# Designing a minibinder for a Sphingobacterium CBS domain-containing protein

The target is a CBS domain-containing protein from Sphingobacterium.

Target sequence: MTESHSKFLAVVQGNVFHGLVSEESLLDQIDTTVPIENLKIQFKSVYLFDYQHIYDALQLITTYDYCFIPVLNKKHEYVGVLTKQDLLVALNETLGNDEGAIIVLELGIRDNALSHIARIIEAENTNILSTAIHHLPDSSKLEMTIKVNKTNISAVVSSLWRNDYIVKATFRDGGEQSDIQDRYDLLMNYLNL

Starting minibinder: MPNKVQIIGVYEDNPESYRETRRLIRILARILKREGVKLRRGEAISLSGKPHEVEYVDLTKDN

Co-folded model of the target and the binder:
């Protein structure tokens, strides 16, 4: 398999982005007898617009393994760079970085289950911070991951079970005291109290 | 009229990454100077507007 480690330098003149220059293109010439001043610049035109979504950046960075990506405005003027660290911070905010819990459901492929699940969760006075759905490998089933704004989700899980949803896993922010309260709440919900 | 150029490199917070990035910037700066491009000192700005620990722009001065 190929190496994915690549370093680039960006070249900017005023507000004009000229391109990226790869480490490989610079270093390939150094290992020959060619003097460094005779190297030719090979620019790659890789960038993001400042109006693009962070998901566009994620796809670009993961597909091509860039350390950073130049960012342009819609007039093609250079406005800055997006680093992997910037991407991680932005993704954490998008996925809901508040204290809460994660609920993982297994779903069949059909139906608009999202609206029904959202109603169940919100009926328990719980806000959804993010959802993500993906196909399970070698399966006709989907996995839905839901971040919510409460750590005590026993009522939510019980309601999802009563509606025949398969809860695969839950992950919560909290210590052992939260676990004790969750067990108590689950029991009380089961007893319909 | 000379045009000022910024070379922007991002490096990880370790000495090896910093040295390699600076080495590559120096190589490219030498090439750009041969082509008559005037480099200027500056900093790379992340999309969030914060200086990144690896934000380095190779610099030339007009004075």
């Amino acid at each position: 398999m190929t190496e994915s480690h690549s370093k680039f330098l960006a070249v900017v003149q005023g507000n004009v982005f000229h391109g990226l220059v790869s480490e490989e293109s610079l270093l390939d010439q150094i290992d020959t007898t060619v003097p460094i001043e005779n190297l030719k610049i090979q620019f790659k035109s890789v960038y993001l617009f400042d109006y693009q979504h962070i998901y566009d950046a994620l796809q670009l960075i993961t597909t091509y393994d860039y350390c950073f990506i130049p960012v342009l405005n819609k007039k093609h003027e250079y406005v800055g760079v997006l680093t992997k660290q910037d991407l991680l911070v932005a993704l954490n905010e998008t996925l809901g970085n508040d204290e809460g819990a994660i609920i993982v459901l297994e779903l069949g492929i059909r139906d608009n289950a999202l609206s029904h699940i959202a109603r169940i969760i919100e009926a328990e006075n719980t806000n959804i911070l993010s959802t993500a759905i993906h196909h399970l490998p070698d399966s006709s089933k989907l996995e839905m991951t839901i971040k919510v704004n409460k750590t005590n989700i026993s009522a939510v899980v019980s309601s999802l079970w009563r509606n025949d949803y398969i809860v695969k896993a839950t992950f919560r922010d909290g210590g052992e005291q939260s676990d004790i309260q969750d067990r108590y709440d689950l029991l009380m919900n089961y007893l319909n109290l | 009229m000379p045009n000022k150029v910024q070379i922007i490199g991002v490096y990880e917070d370790n000495p090896e990454s910093y040295r390699e990035t600076r080495r590559l910037i120096r190589i490219l700066a030498r090439i750009l100077k041969r082509e008559g491009v005037k480099l200027r000192r500056g900093e790379a700005i992340s999309l969030s507007g914060k200086p990144h620990e690896v934000e380095y722009v190779d610099l030339t001065k007009d004075n």

Every structure and outcome here comes from computer prediction, and none has been measured at the bench.

## Round 1: L47F

Replacing the binder's loop residue L47 with phenylalanine leaves predicted binding about the same. The leucine packs against target L82 and shares a backbone hydrogen bond with target V81. Phenylalanine keeps the L82 contact and reaches target V71, but the hydrogen bond disappears, so gain and loss may cancel. The starting design remains the template, the best design so far and the one on which the next replacement is made.

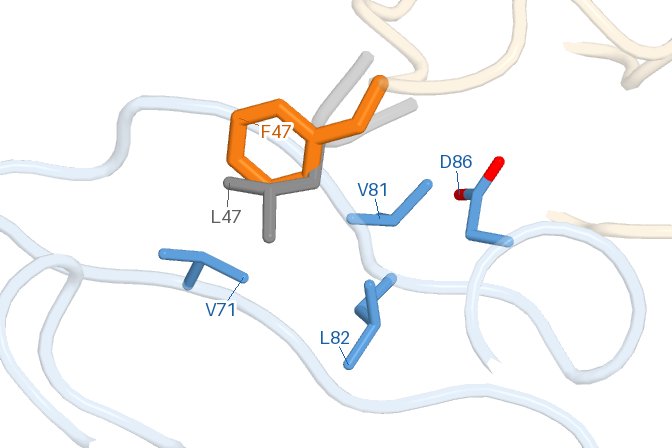
L47F near target V71, V81, L82 and D86, with the old side chain in gray, the new one in orange and target residues in blue. Only one of the repeated predictions is pictured each time, with dashes for its possible hydrogen bonds; the discussion ignores those that don't recur across predictions.

## Round 2: V10E

V10E, in the binder's first strand, is expected to hurt. Valine rests against target F68 and T83, whereas the glutamate variant cannot be placed reliably on the target. A likely reason is that a carboxylate gives up favorable interactions with water when pressed against an aromatic face. The template keeps V10.

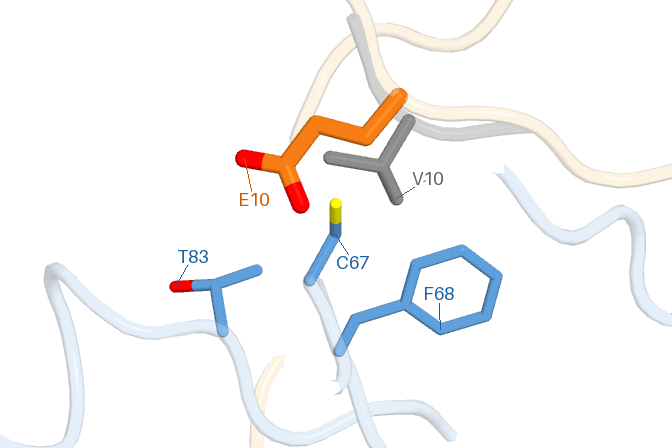
V10E with target C67, F68 and T83.

## Round 3: L28Q

With L28Q, the modelled interaction gets weaker. L28 projects from the binder's first helix into a hydrophobic patch formed by target L9, V21, L26 and I41. The glutamine variant has no dependable binding arrangement, but these nonpolar side chains would presumably offer its amide no hydrogen-bonding partner. Leucine stays.

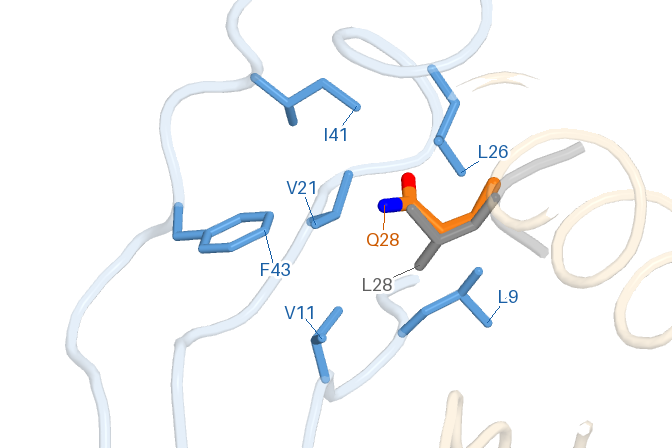
L28Q among target L9, V11, V21, L26, I41 and F43.

## Round 4: L28K

L28K scores far below the template. Again the prediction settles on no trustworthy complex, so there are no new contacts to read. Putting a full charge among the nonpolar target residues that surround leucine is probably costlier still than putting a neutral amide there. The replacement is dropped.

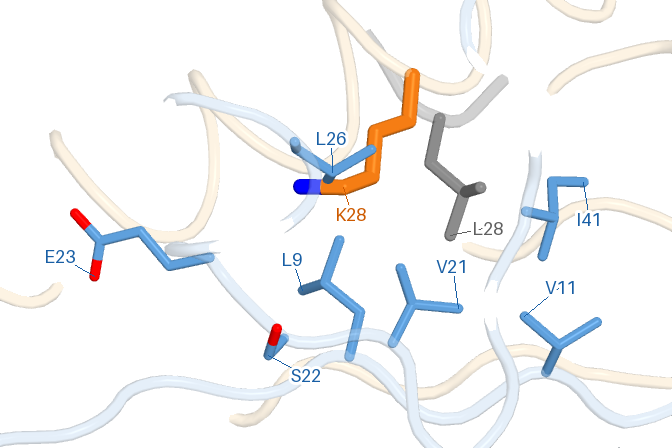
L28K, laid onto the earlier design's pose, near target L9, V21, L26 and I41.

## Round 5: L28M

L28M is predicted to diminish binding. Methionine still touches target L26 and I41 but loses L9 and V21, and binder L32 also leaves target I41. New contacts elsewhere, a salt bridge from binder R23 to target E23 and packing of binder I31 on target Q29, do not compensate. Being hydrophobic seems insufficient here, and leucine's branched shape may fit the patch better than a flexible, unbranched chain. The template is unchanged.

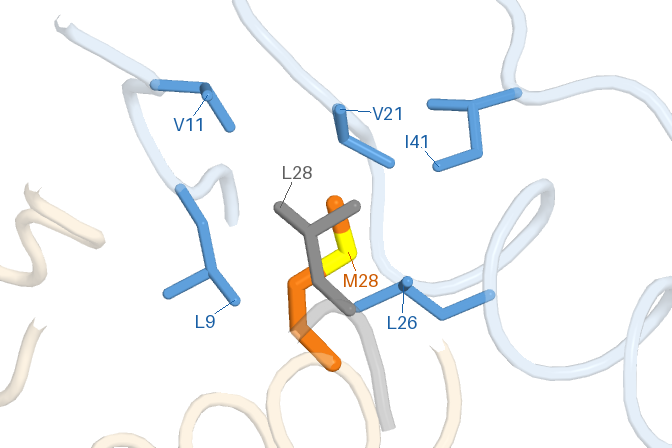
L28M beside target L9, V11, V21, L26 and I41.

## Round 6: G9V

The modelled interaction becomes much weaker with G9V. G9 lies in the binder's first strand and only grazes target L9, and the valine variant yields no reliable pose. Its neighbor I8 pairs through the backbone with target A10, so an added side chain might crowd the interface or distort that pairing. Glycine is retained.

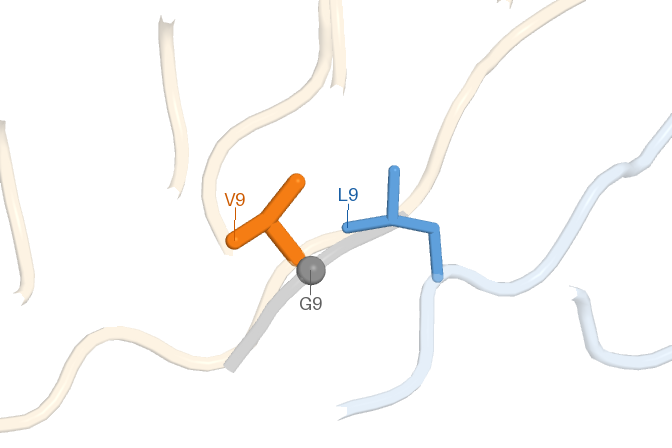
G9V next to target L9.

## Round 7: Q6R

Q6R is expected to enhance affinity greatly. In this first-strand position, both glutamine and arginine make a backbone hydrogen bond with target V12. Elsewhere, binder N3 gains a backbone hydrogen bond to target Q13, while binder L47 loses its contacts with target V81 and L82. These shifts do not readily explain so large a gain. The positive charge may suit the surroundings, although arginine forms no salt bridge with the target. The Q6R design becomes the template.

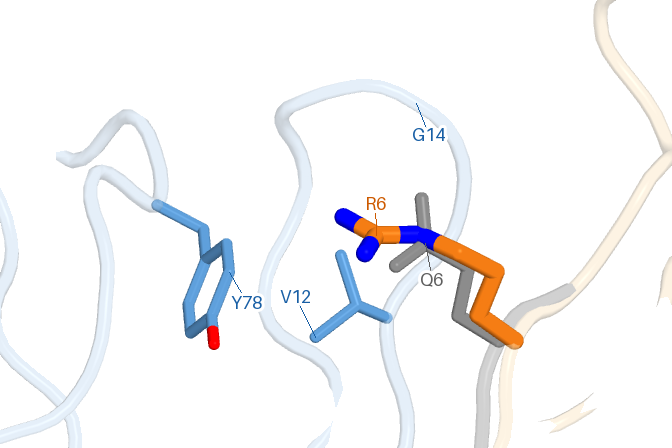
Q6R with target V12, G14 and Y78.

## Round 8: L28F

L28F is predicted to diminish binding sharply. In the current template, leucine packs against target L9, V21 and L26. Phenylalanine loses L9 but keeps the others and adds target V11, L39 and I41. Binder R23 forms a salt bridge with target E23 and binder I31 reaches target L26 and Q29, while binder N3 loses its hydrogen bond to target Q13.

More contacts need not mean a better fit: the bulky ring may push the helix into a less favorable position. Like methionine, it gives up target L9, which hints that this contact matters. L28 stays.

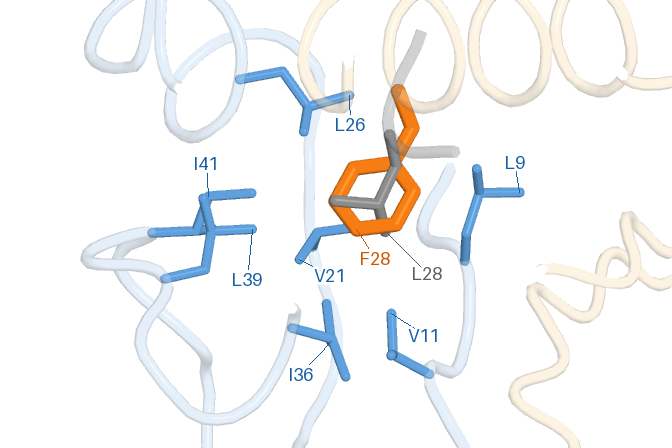
L28F among target L9, V11, V21, L26, L39 and I41.

## Round 9: L47N

L47N scores above the template. By now, the leucine in this binder loop makes only a backbone hydrogen bond to target T83. Asparagine preserves it and adds side-chain hydrogen bonds to T83 and to the backbone of target K84 and Q85. Binder R6 also gains a hydrogen bond to the backbone of target G14.

Target K84 and Q85 sit at the start of a helix, where backbone NH groups typically lack partners. A small polar side chain can satisfy such groups, which neither leucine nor phenylalanine can do, and this plausibly explains the gain. The template now carries Q6R/L47N.

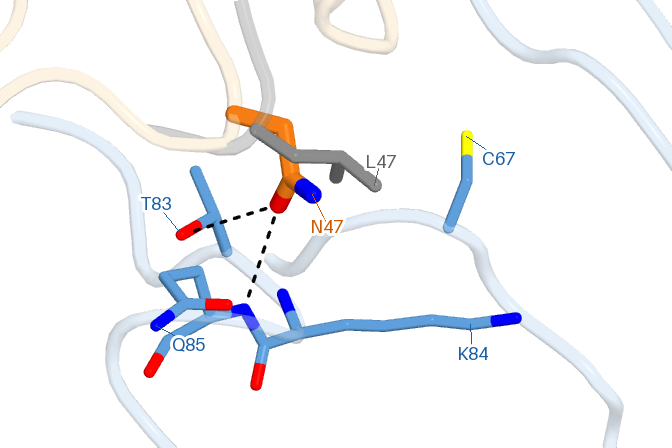
L47N with target C67, T83, K84 and Q85.

## Round 10: R34M

R34M, in the binder's first helix, is expected to reduce affinity. The template's arginine only brushes target I36, and methionine makes no consistent contact with the target. Binder K4 gains a backbone hydrogen bond with target G14 and binder K33 packs on target E37, so the contacts do not account for the decline. The template keeps R34.

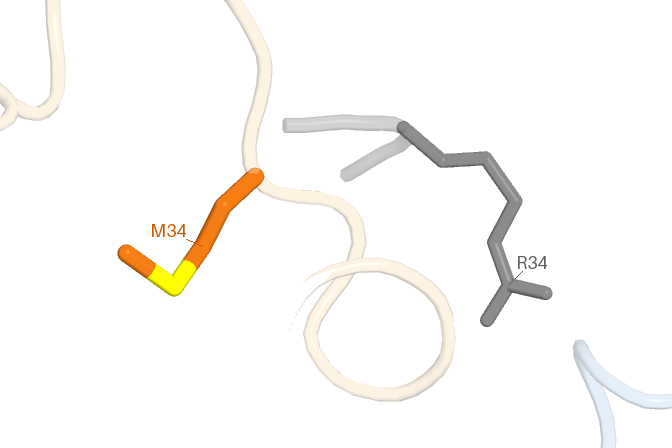
R34M, with the old binder laid onto the new pose and no target residue close enough to draw.

## Round 11: K4I

K4I scores about level with the template. The lysine, in a loop near the binder's N-terminus, lies just within reach of target V12, Q13 and G14. With isoleucine, the position forms a backbone hydrogen bond with G14, while binder I25 loses its packing on target L9. Since the new bond uses only the main chain, the side chain may matter little. K4I is not carried forward.

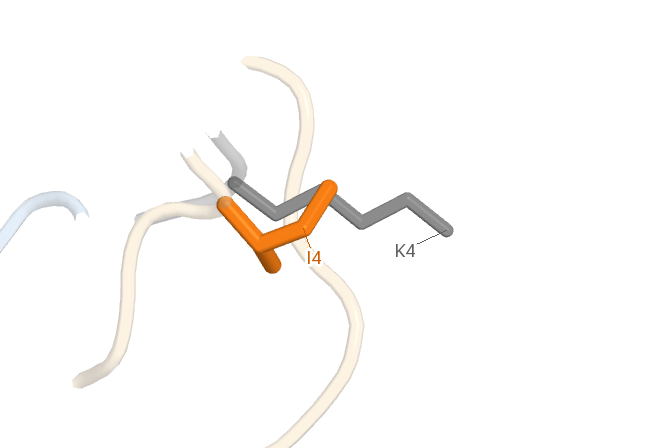
K4I, with no target residue near enough to be shown.

## Round 12: R34L

R34L scores below the template. Leucine loses arginine's faint contact with target I36 and finds no stable partner. Elsewhere, binder K4 bonds with the backbone of target G14, binder R6 and A44 pack on target Y78 and V81 respectively, and binder N3 loses its hydrogen bond to target Q13.

Both nonpolar replacements at position 34 fare worse, so arginine's charge may help at a distance or suit an exposed helix surface. The contacts cannot settle this, and R34 stays.

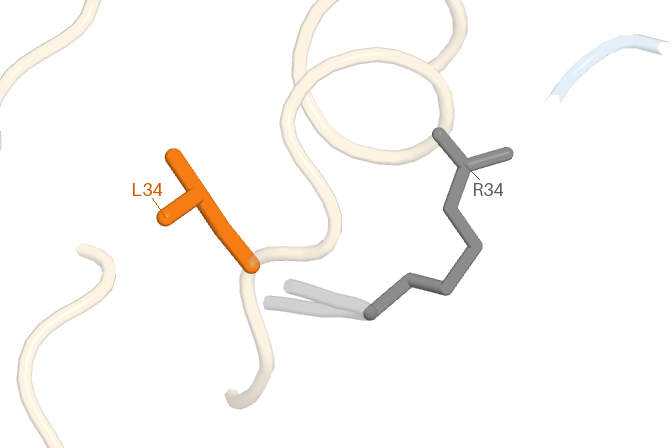
R34L, with the old binder placed on the new pose and no target residue close enough to appear.

## Round 13: R6E

R6E is expected to hurt badly. Glutamate keeps the backbone pairing with target V12 but lacks arginine's hydrogen bond to the backbone of target G14. Arginine can donate a hydrogen bond to a backbone carbonyl, whereas a carboxylate cannot. That bond is probably only part of the story, because Q6R's predicted gain appears before the bond does. A preference for positive charge would fit all three residues seen here. The template keeps R6.

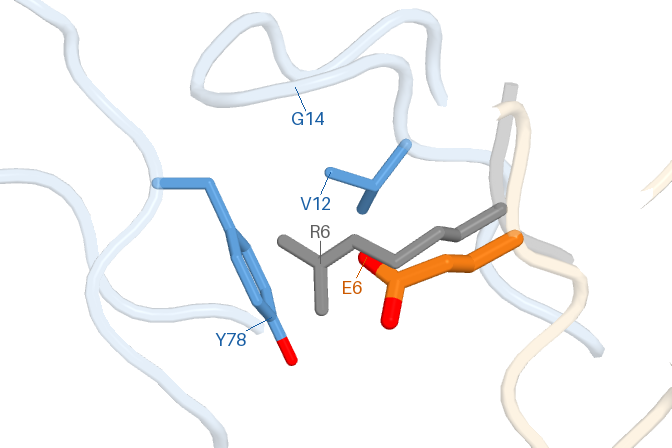
R6E with target V12, G14 and Y78.

## Round 14: K50R

With K50R, the modelled interaction gets far weaker. The lysine, in a binder loop, makes only glancing contact with target V89, and arginine has no lasting contact. Binder K4 gains a backbone bond with target G14, binder R6 packs on target Y78, and binder N3 loses its bond to target Q13. The charge is unchanged, and these shifts leave the size of the drop unexplained. Lysine remains.

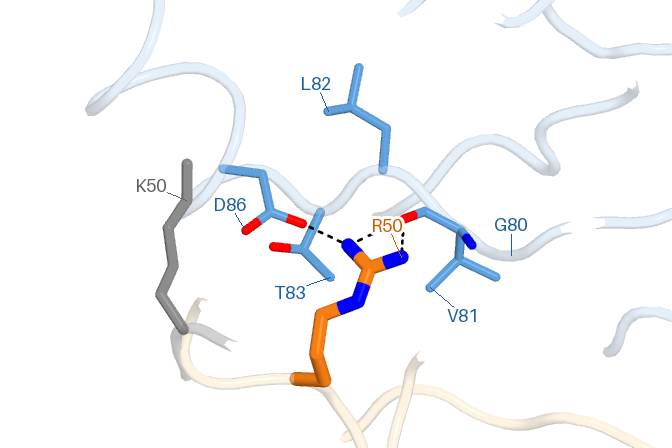
K50R, with the old binder laid onto the new pose, near target G80, V81, L82, T83 and D86.

## Round 15: I31V

I31V is predicted to reduce affinity substantially. Isoleucine, in the binder's first helix, packs against target I41, and valine touches both I41 and target L39. Farther away, binder N3 loses both its hydrogen bond and its packing with target Q13, while binder K4 and R6 gain contacts with target G14 and Y78 respectively. The shorter side chain may make the helix settle differently, though the local contacts show no obvious defect. I31 is kept.

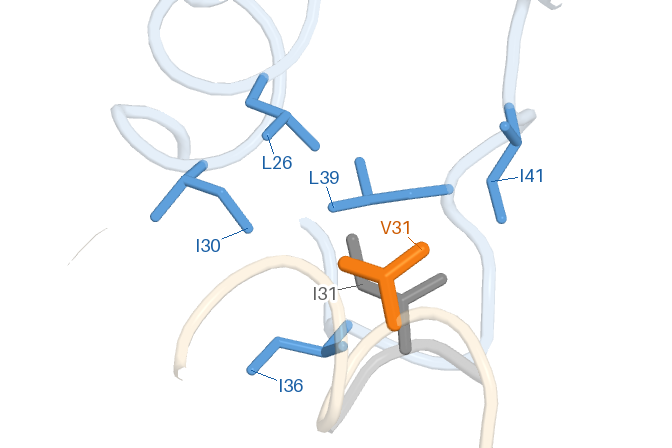
I31V among target L26, I30, I36, L39 and I41.

## The final design

The best design carries Q6R/L47N. It scores far above the starting design, and its interface is predicted with confidence.

Final sequence: MPNKVRIIGVYEDNPESYRETRRLIRILARILKREGVKLRRGEAISNSGKPHEVEYVDLTKDN

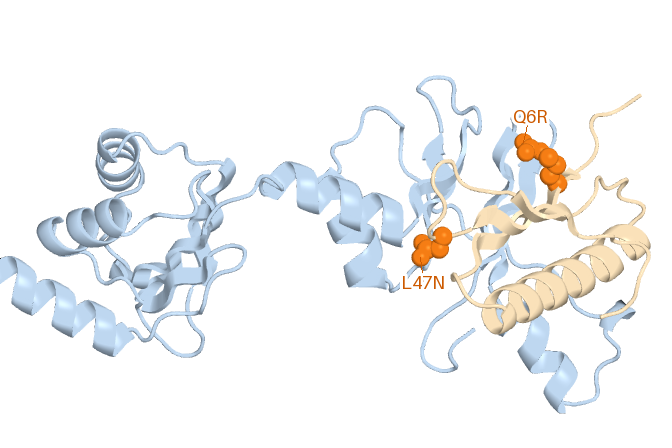
The whole final complex, with the target in pale blue, the binder in pale orange and the side chains that differ from the start as orange spheres.

## What this target wants from a binder

The predictions favor a binder strand that pairs with the target's strand, joining the backbones of binder R6 and I8 to target V12 and A10. Along it, they prefer arginine to glutamine or glutamate at position 6, glycine to valine at position 9, and valine to glutamate at position 10, against target F68 and T83.

On the binder helix, they favor branched aliphatic side chains of the right size: L28 against target L9, V21, L26 and I41, and I31 against target I41. Polar, charged, unbranched and aromatic replacements at position 28 all score lower, as does shortening I31 to valine.

In the binder loop, they favor asparagine at position 47, hydrogen bonding with target T83, K84 and Q85. Position 4 accepts either lysine or isoleucine, but light contact does not always make a position free to change. The predictions argue against making R34 nonpolar or exchanging K50 for arginine, even though neither residue has much contact with the target in the final model.